Researcher: How does a small helical protein grip a site that mixes aromatic rings and aliphatic patches with polar and charged groups? The target is a CULT domain-containing protein from Myxococcota.

Target sequence: MLLDRERDRRSAPATIDKTADDEGEHSLVCIVCEHRISDTSHRIEMAGAHEHTFVNPNGIVHHIGCFNAAPGCGYVGDTETAFSWFPGWTWQVAVCGKCRALVGWIFRNAGEQFHGLILAALRET

Starting minibinder: MDEEKKRQFRNQIAGFYLALTGDAEGAREAKRIADENPDDILELIRLFRDEFEPGSPGARAFDVLEELYETYEEDPDGFEEAFLEYLAKLARMQ

Here is the predicted structure of the unmutated complex.
């Protein structure tokens, strides 16, 4: 498990300085239909890292990045409380708002939220 | 099933393949092929399944998707709901 109790005190309000590597923000678009999902200014760290690799019990690998906003997403299905990658956070499937392809999950806790977006589902432009 | 729902399913199935493999080129290619034959969602599912090694986690995931589609063949909202429930189960961690 990459997560510990420090996650409950969210380090994320102090968003990672995303401009250290860029002269400006770059769009992150859906790889299937090019709908804008988010951008590089929304990258954050959760549990000490931006990127996480999770393997579920069926051997499926998810490689995600954490984002404080993903305005291009739609959300589908019920909010789930069990078996979250980020303990204490509920989660819901996030899809591209235009083509509805899976792009990740939204995580929520006490009025706060972030997205775990599947990095392979996004293209930086 | 109306044409918009079929297009939605083709995109969702291609996105699922991408999420399992990280293969954006394969997902775009299969979607392009499916857009040329829009009424055959089941064939799209089988096309993606055949890209995986038999018995692999990806092949098993697409076997489940094929079964869901066949179970809900005249109930597209039921298929989408069942597919989303399956996606939720795949997100669960240890």
């Amino acid at each position: 498990m990459l997560l510990d109790r420090e996650r409950d005190r969210r380090s994320a309000p102090a968003t990672i300085d995303k401009t250290a590597d860029d002269e400006g923000e770059h769009s992150l678009v859906c790889i299937v239909c090019e709908h804008r999902i988010s951008d590089t200014s929304h990258r954050i760290e959760m549990a000490g890292a931006h990127e996480h690799t999770f393997v579920n019990p069926n051997g499926i690998v998810h490689h995600i990045g954490c984002f404080n906003a993903a305005p291009g997403c739609g959300y589908v299905g019920d909010t789930e409380t069990a078996f979250s990658w980020f303990p204490g956070w509920t989660w819901q499937v996030a899809v591209c708002g235009k083509c509805r392809a899976l792009v990740g999950w939204i995580f929520r806790n006490a009025g706060e939220q972030f997205h775990g977006l599947i990095l392979a589902a996004l293209r930086e432009t | 099933m109306d044409e918009e729902k079929k297009r939605q399913f083709r995109n969702q199935i291609a996105g699922f393949y991408l999420a399992l493999t990280g293969d954006a080129e394969g997902a775009r290619e299969a979607k392009r092929i499916a857009d040329e034959n829009p009424d055959d969602i089941l064939e799209l599912i089988r096309l993606f399944r055949d890209e995986f090694e038999p018995g692999s986690p990806g092949a098993r995931a697409f076997d489940v998707l094929e079964e869901l589609y066949e179970t809900y063949e005249e109930d597209p909202d039921g298929f989408e709901e069942a597919f989303l429930e399956y996606l939720a189960k795949l997100a669960r961690m240890q």

Modeller: It has to cover nonpolar surface without crowding it or leaving polar groups unpartnered. All the structures and binding effects here come from computation, and none is measured. Each design makes one substitution in the binder and is compared with the working design, the best so far.

Researcher: What does p.Leu90Glu do in the binder's last helix?

Modeller: It is predicted to be neutral. The backbone hydrogen bond to target Asn56 survives, and glutamate hydrogen-bonds to target Asn58, which leucine only rests against. Either chemistry seems acceptable beside this polar residue. The starting sequence remains the working design.

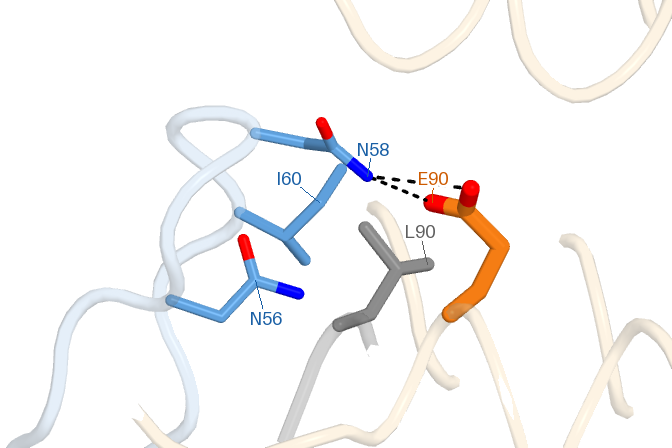
The p.Leu90Glu substitution beside target Asn56, Asn58 and Ile60, with the old side chain gray, the new one orange and target residues blue. The close-ups each come from a single predicted structure, whose polar contacts are dashed; a bond that most other predictions lack is treated as absent in the text.

Researcher: And p.Leu18Met, in the first helix?

Modeller: Predicted affinity is essentially unchanged. Leucine meets target Ile31, Ala120 and Ala121, while methionine keeps only Ala121. This nonpolar patch apparently tolerates a looser fit, but leucine stays.

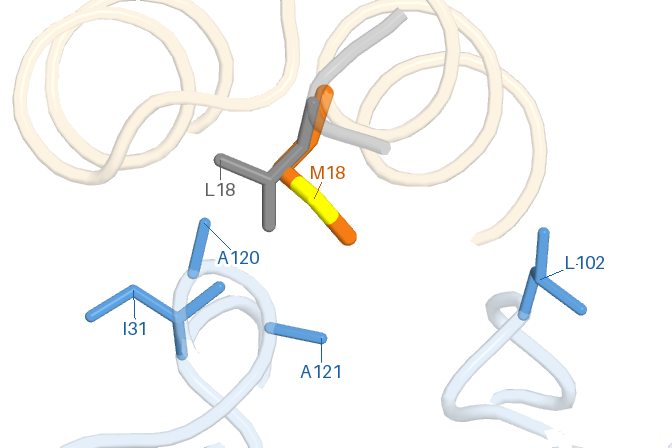
The p.Leu18Met substitution with target Ile31, Leu102, Ala120 and Ala121.

Researcher: What about p.Ala91Arg, at the end of the last helix?

Modeller: Predicted affinity decreases sharply. Alanine sits against target Trp91 and Trp105, and with arginine the binder has no reliable modelled placement. A long, charged side chain probably cannot fit where a methyl group does, so alanine is retained.

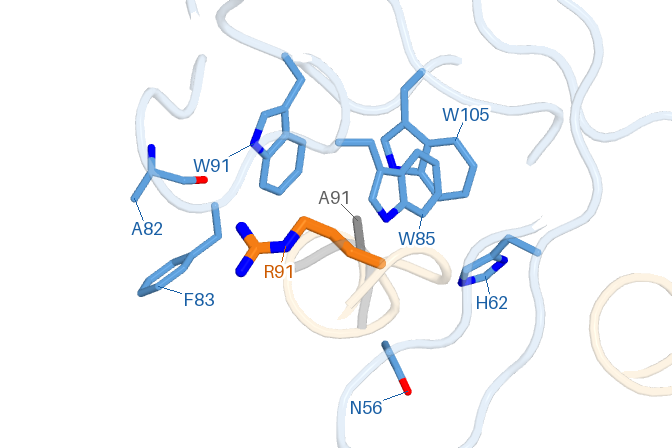
The p.Ala91Arg variant laid onto the earlier pose, near target Phe83, Trp85, Trp91 and Trp105.

Researcher: How does p.Gly22Trp fare, in the loop after the first helix?

Modeller: The predicted effect is strongly negative. Glycine only grazes target Ala120, and the tryptophan variant yields no trustworthy arrangement of the complex. The ring may lack room, or the loop may need glycine's backbone freedom. Glycine stays.

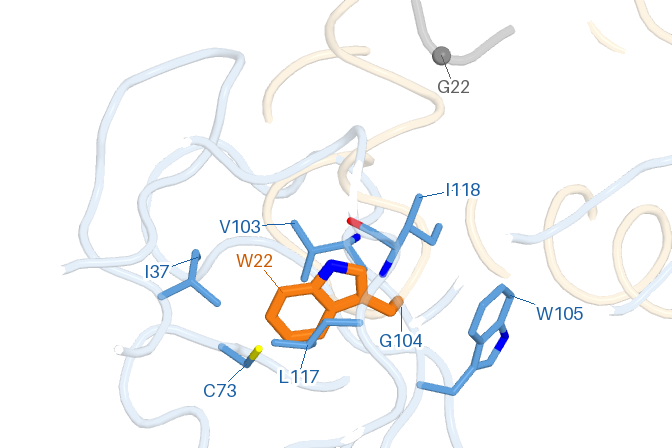
The p.Gly22Trp variant laid onto the earlier pose, near target Val103, Gly104, Trp105 and Ile118.

Researcher: What happens with p.Gly58Pro, in the fourth helix?

Modeller: The prediction is neutral. Proline turns glycine's faint contact with target Ile60 into proper nonpolar packing, but that brings no evident advantage, and the working design is unchanged.

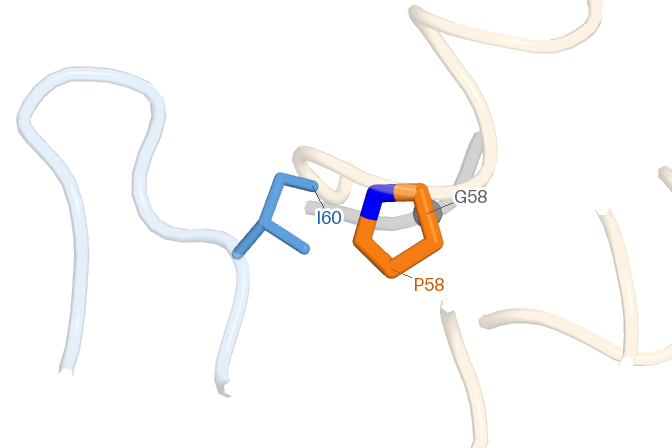
The p.Gly58Pro substitution next to target Ile60.

Researcher: And p.Gln94Asn, at the binder's C-terminus?

Modeller: Predicted affinity increases greatly. Glutamine touches target Pro57, and asparagine reaches both Pro57 and Phe83. Elsewhere, binder Leu84 gains contact with target Arg100, and binder Ala91 with target Leu102. The amide is the same but one methylene closer to the backbone, which may let the tail and last helix settle more snugly. This becomes the working design.

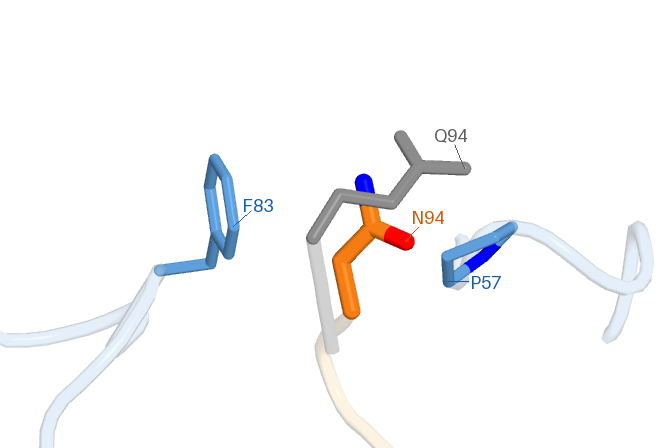
The p.Gln94Asn substitution with target Pro57 and Phe83, the old binder laid onto the new pose.

Researcher: What does p.Arg92Trp do in that same tail?

Modeller: It is predicted to be deleterious. Arginine forms a salt bridge with target Glu80, lies against target Trp91 and bonds through its backbone to target Asn56. Tryptophan loses both polar interactions and spreads across target Phe83, Ser84, Trp85, Trp91, Trp105 and Phe107. However, binder Leu90 loses a backbone hydrogen bond to target Asn58, and both contacts gained elsewhere with Asn94 disappear. The ring seems to find its place at its neighbours' expense, so it is not adopted.

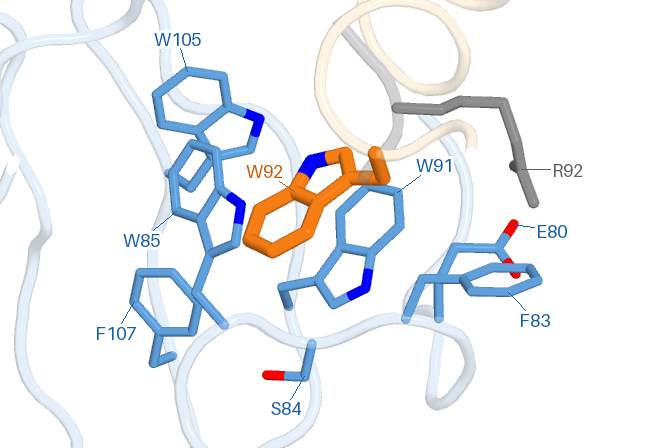
The p.Arg92Trp substitution among target Glu80, Phe83, Trp85, Trp91, Trp105 and Phe107.

Researcher: How about p.Arg92Tyr?

Modeller: Predicted affinity is much lower. Tyrosine touches target Phe83 and Trp91 and gives up the same polar interactions. Binder Ala91 also loses its contact with target Leu102 and a backbone hydrogen bond to target Trp105. Tyrosine may disturb the helix end as tryptophan does, with less packing in return. The working design stands.

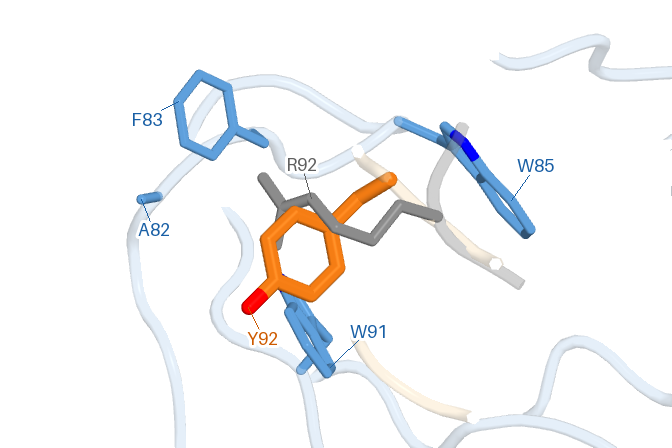
The p.Arg92Tyr substitution near target Phe83, Trp85 and Trp91, the old binder laid onto the new pose.

Researcher: What does p.Ala91Arg do now that Asn94 is present?

Modeller: Again the predicted effect is strongly negative. Alanine here nestles against target Val93, Leu102 and Trp105, with a backbone hydrogen bond to Trp105. Arginine instead reaches target Trp85, Trp91 and Trp105 and bonds to the backbone of target Phe83. Binder residues 90 and 92 lose backbone bonds to target Asn58 and Asn56, suggesting that the long side chain displaces the segment. Alanine stays.

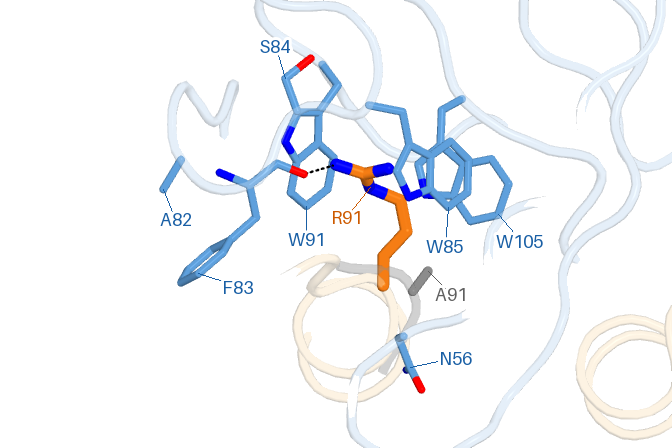
The p.Ala91Arg substitution near target Phe83, Trp85, Trp91 and Trp105, the old binder laid onto the new pose.

Researcher: And p.Ala27Arg, in the second helix?

Modeller: Predicted affinity decreases steeply. Both side chains contact target Ile31, but with arginine, binder Leu18 comes away from target Ala120 and Ala121. A bulky charge may pry open this nonpolar patch, and it is not carried forward.

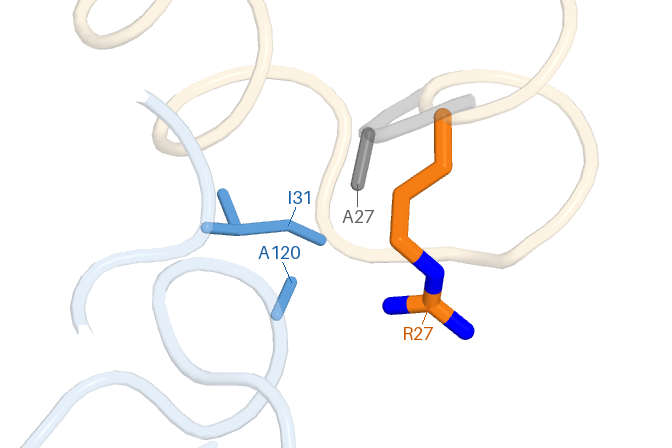
The p.Ala27Arg substitution beside target Ile31 and Ala120.

Researcher: What comes of p.Ala88Val, in the last helix?

Modeller: It is predicted to be beneficial. Alanine hardly reaches target Val76, Gly77 and Val93, whereas valine fits against all three. Its extra methyl groups plausibly fill a shallow nonpolar gap. Binder Ala14 also gains target Val32, while binder Leu84 leaves target Arg100. Val88 joins Asn94 in the working design.

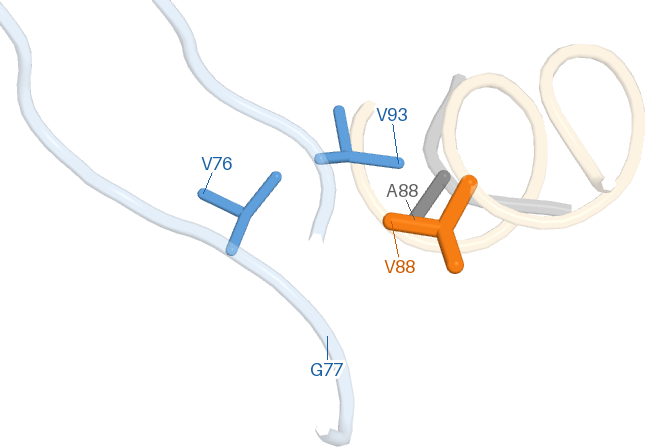
The p.Ala88Val substitution with target Val76, Gly77 and Val93.

Researcher: What about p.Leu18Tyr?

Modeller: The predicted effect is negligible. Leucine now contacts target Ala120 and Ala121. Tyrosine keeps Ala121, adds target Ile31 and Val32, and hydrogen-bonds to the backbone of target Leu102. Together with methionine, this suggests that several large, mostly nonpolar side chains serve equally well. Leucine remains.

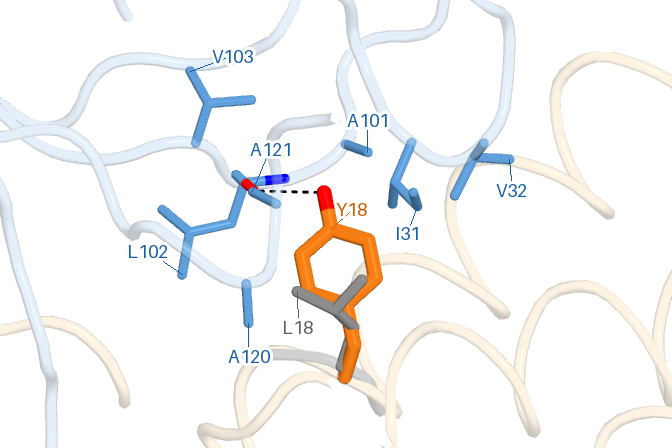
The p.Leu18Tyr substitution near target Ile31, Val32, Leu102, Ala120 and Ala121.

Researcher: How does p.Leu87Phe fare, in the last helix?

Modeller: Predicted affinity is far lower. Leucine rests on target Leu102. Phenylalanine keeps that contact and adds target Val93, but binder Glu80 loses its packing against target Arg100. The rigid ring may fit poorly enough to shift the helix, so leucine is kept.

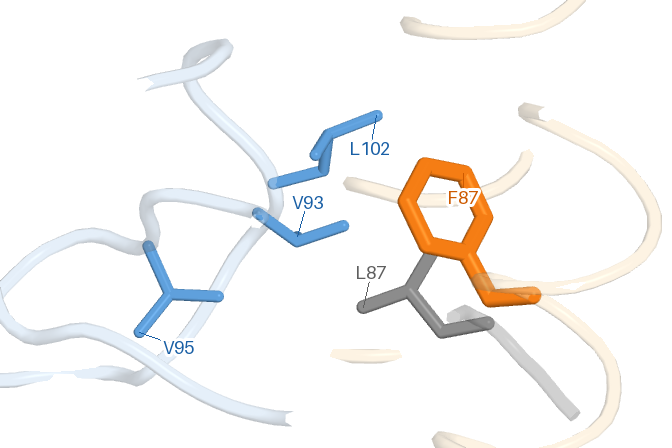
The p.Leu87Phe substitution with target Val93, Val95 and Leu102.

Researcher: And p.Arg92Gly?

Modeller: The predicted effect is positive. Glycine gives up the salt bridge to target Glu80 and the contact with target Trp91, but keeps the backbone bond to target Asn56. Binder Asn94 now reaches target Trp91, although binder Ala91 and Glu80 lose some packing. The salt bridge is therefore dispensable in the model, and its loss alone cannot explain the aromatic variants. This position seems to need its backbone bond and room for the tail to settle. Gly92 enters the working design.

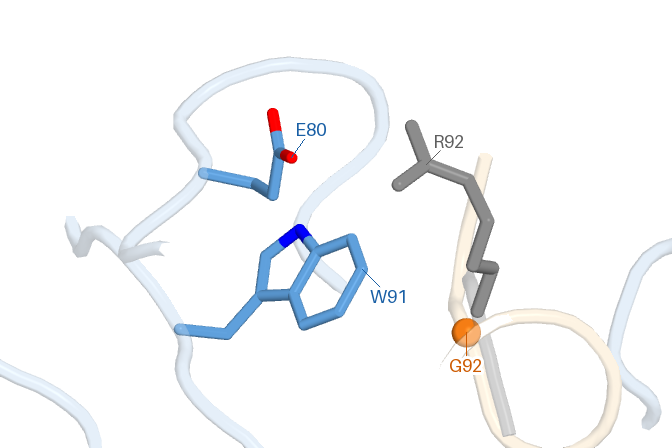
The p.Arg92Gly substitution near target Glu80 and Trp91.

Researcher: What does p.Leu90Val do?

Modeller: Predicted affinity stays about level. Valine loses leucine's packing against target Asn58 and Ile60 but preserves the backbone bonds to target Asn56 and Asn58. As with glutamate, the backbone appears to matter more than the side chain. The working design keeps leucine.

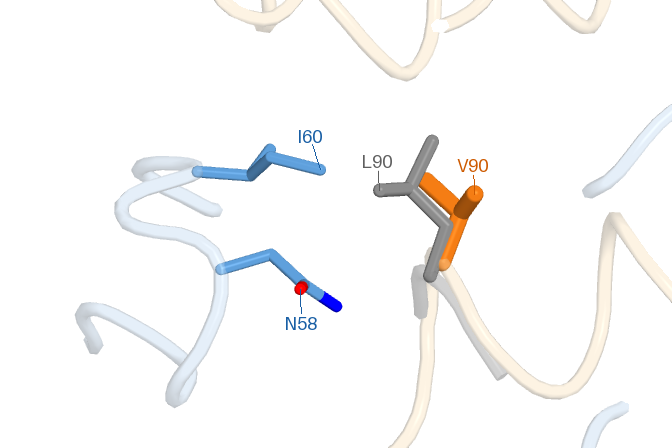
The p.Leu90Val substitution beside target Asn58 and Ile60.

Researcher: What about p.Leu20Asn, in the first helix?

Modeller: Predicted affinity decreases. Leucine lies against target Ile60, which asparagine only brushes. A shorter, polar side chain probably covers that hydrocarbon surface poorly, so leucine stays.

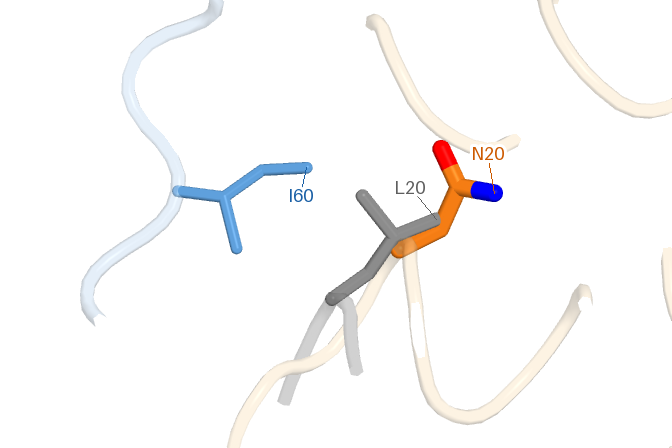
The p.Leu20Asn substitution next to target Ile60.

Researcher: And p.Leu87Ile?

Modeller: This is predicted to be deleterious, though less so than phenylalanine. Both isomers contact target Leu102, and binder Ala27 loses a contact with target Ala120, which hardly explains the result. Since both replacements are nonpolar, leucine's particular shape may be what counts. It is retained.

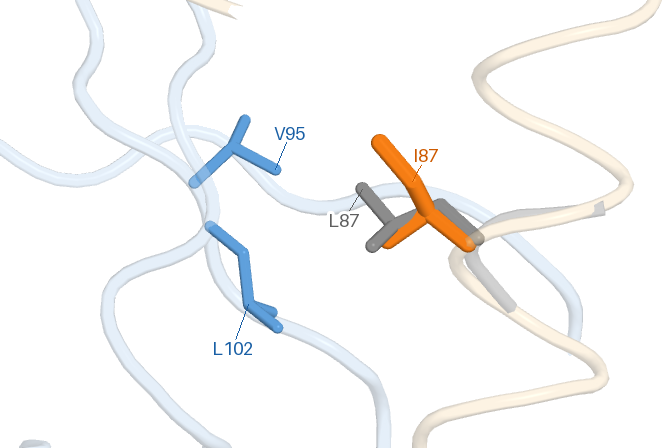
The p.Leu87Ile substitution with target Val95 and Leu102.

Researcher: What happens with p.Gln12Met, in the first helix?

Modeller: It is predicted to be neutral. Both side chains lie along target Arg100, so the amide seems unnecessary for that contact. Binder Leu84 regains target Arg100, while binder Ala14 and Ala27 lose target Val32 and Ala120, respectively. Glutamine stays.

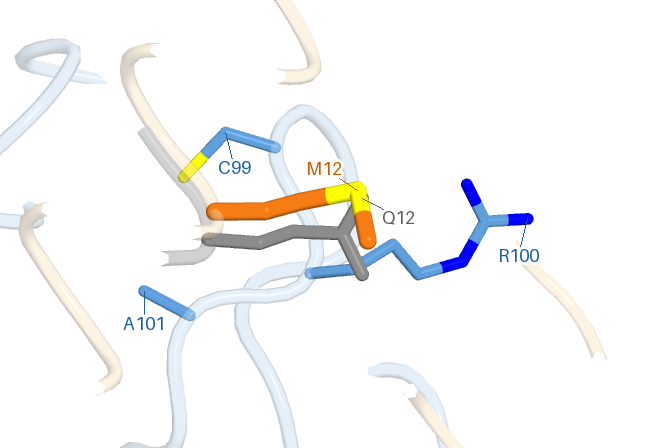
The p.Gln12Met substitution near target Cys99, Arg100 and Ala101.

Researcher: Which design is best overall?

Modeller: The one combining p.Gln94Asn, p.Ala88Val and p.Arg92Gly. Its predicted affinity is much higher than that of the starting binder, and its interface is modelled with confidence.

Final sequence: MDEEKKRQFRNQIAGFYLALTGDAEGAREAKRIADENPDDILELIRLFRDEFEPGSPGARAFDVLEELYETYEEDPDGFEEAFLEYLVKLAGMN

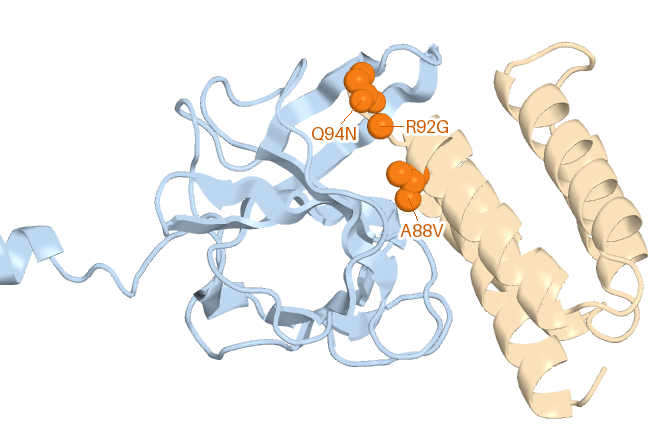
The whole final complex, with the target pale blue, the binder pale orange and side chains that differ from the start as orange spheres.

Researcher: So what does this target want from a binder?

Modeller: The predictions favor a closely fitted last helix and tail. On the binder, that means leucine at 87 against target Leu102, valine at 88 against target Val76, Gly77 and Val93, and a small alanine at 91. Backbone hydrogen bonds from binder residues 89 to 92 engage target Asn56, Asn58 and Trp105, with latitude for the side chain at 90 and a preference for glycine at 92. The short amide of binder Asn94 meets target Phe83 and Trp91. Binder Met93 lies among target Trp85, Trp91, Trp105 and Phe107, and binder Glu80 forms a salt bridge with target Arg100, though neither is tested by substitution.

Toward the binder's N-terminus, the predictions favor nonpolar leucine at 20 against target Ile60, with glycine at 22 and alanine at 27, while positions 12, 18 and 58 tolerate the alternatives tried. They disfavor arginine at 27 or 91, aromatic rings at 22, 87 or 92, isoleucine at 87 and asparagine at 20. Extra contacts seem worthwhile only when the neighbouring residues keep their fit.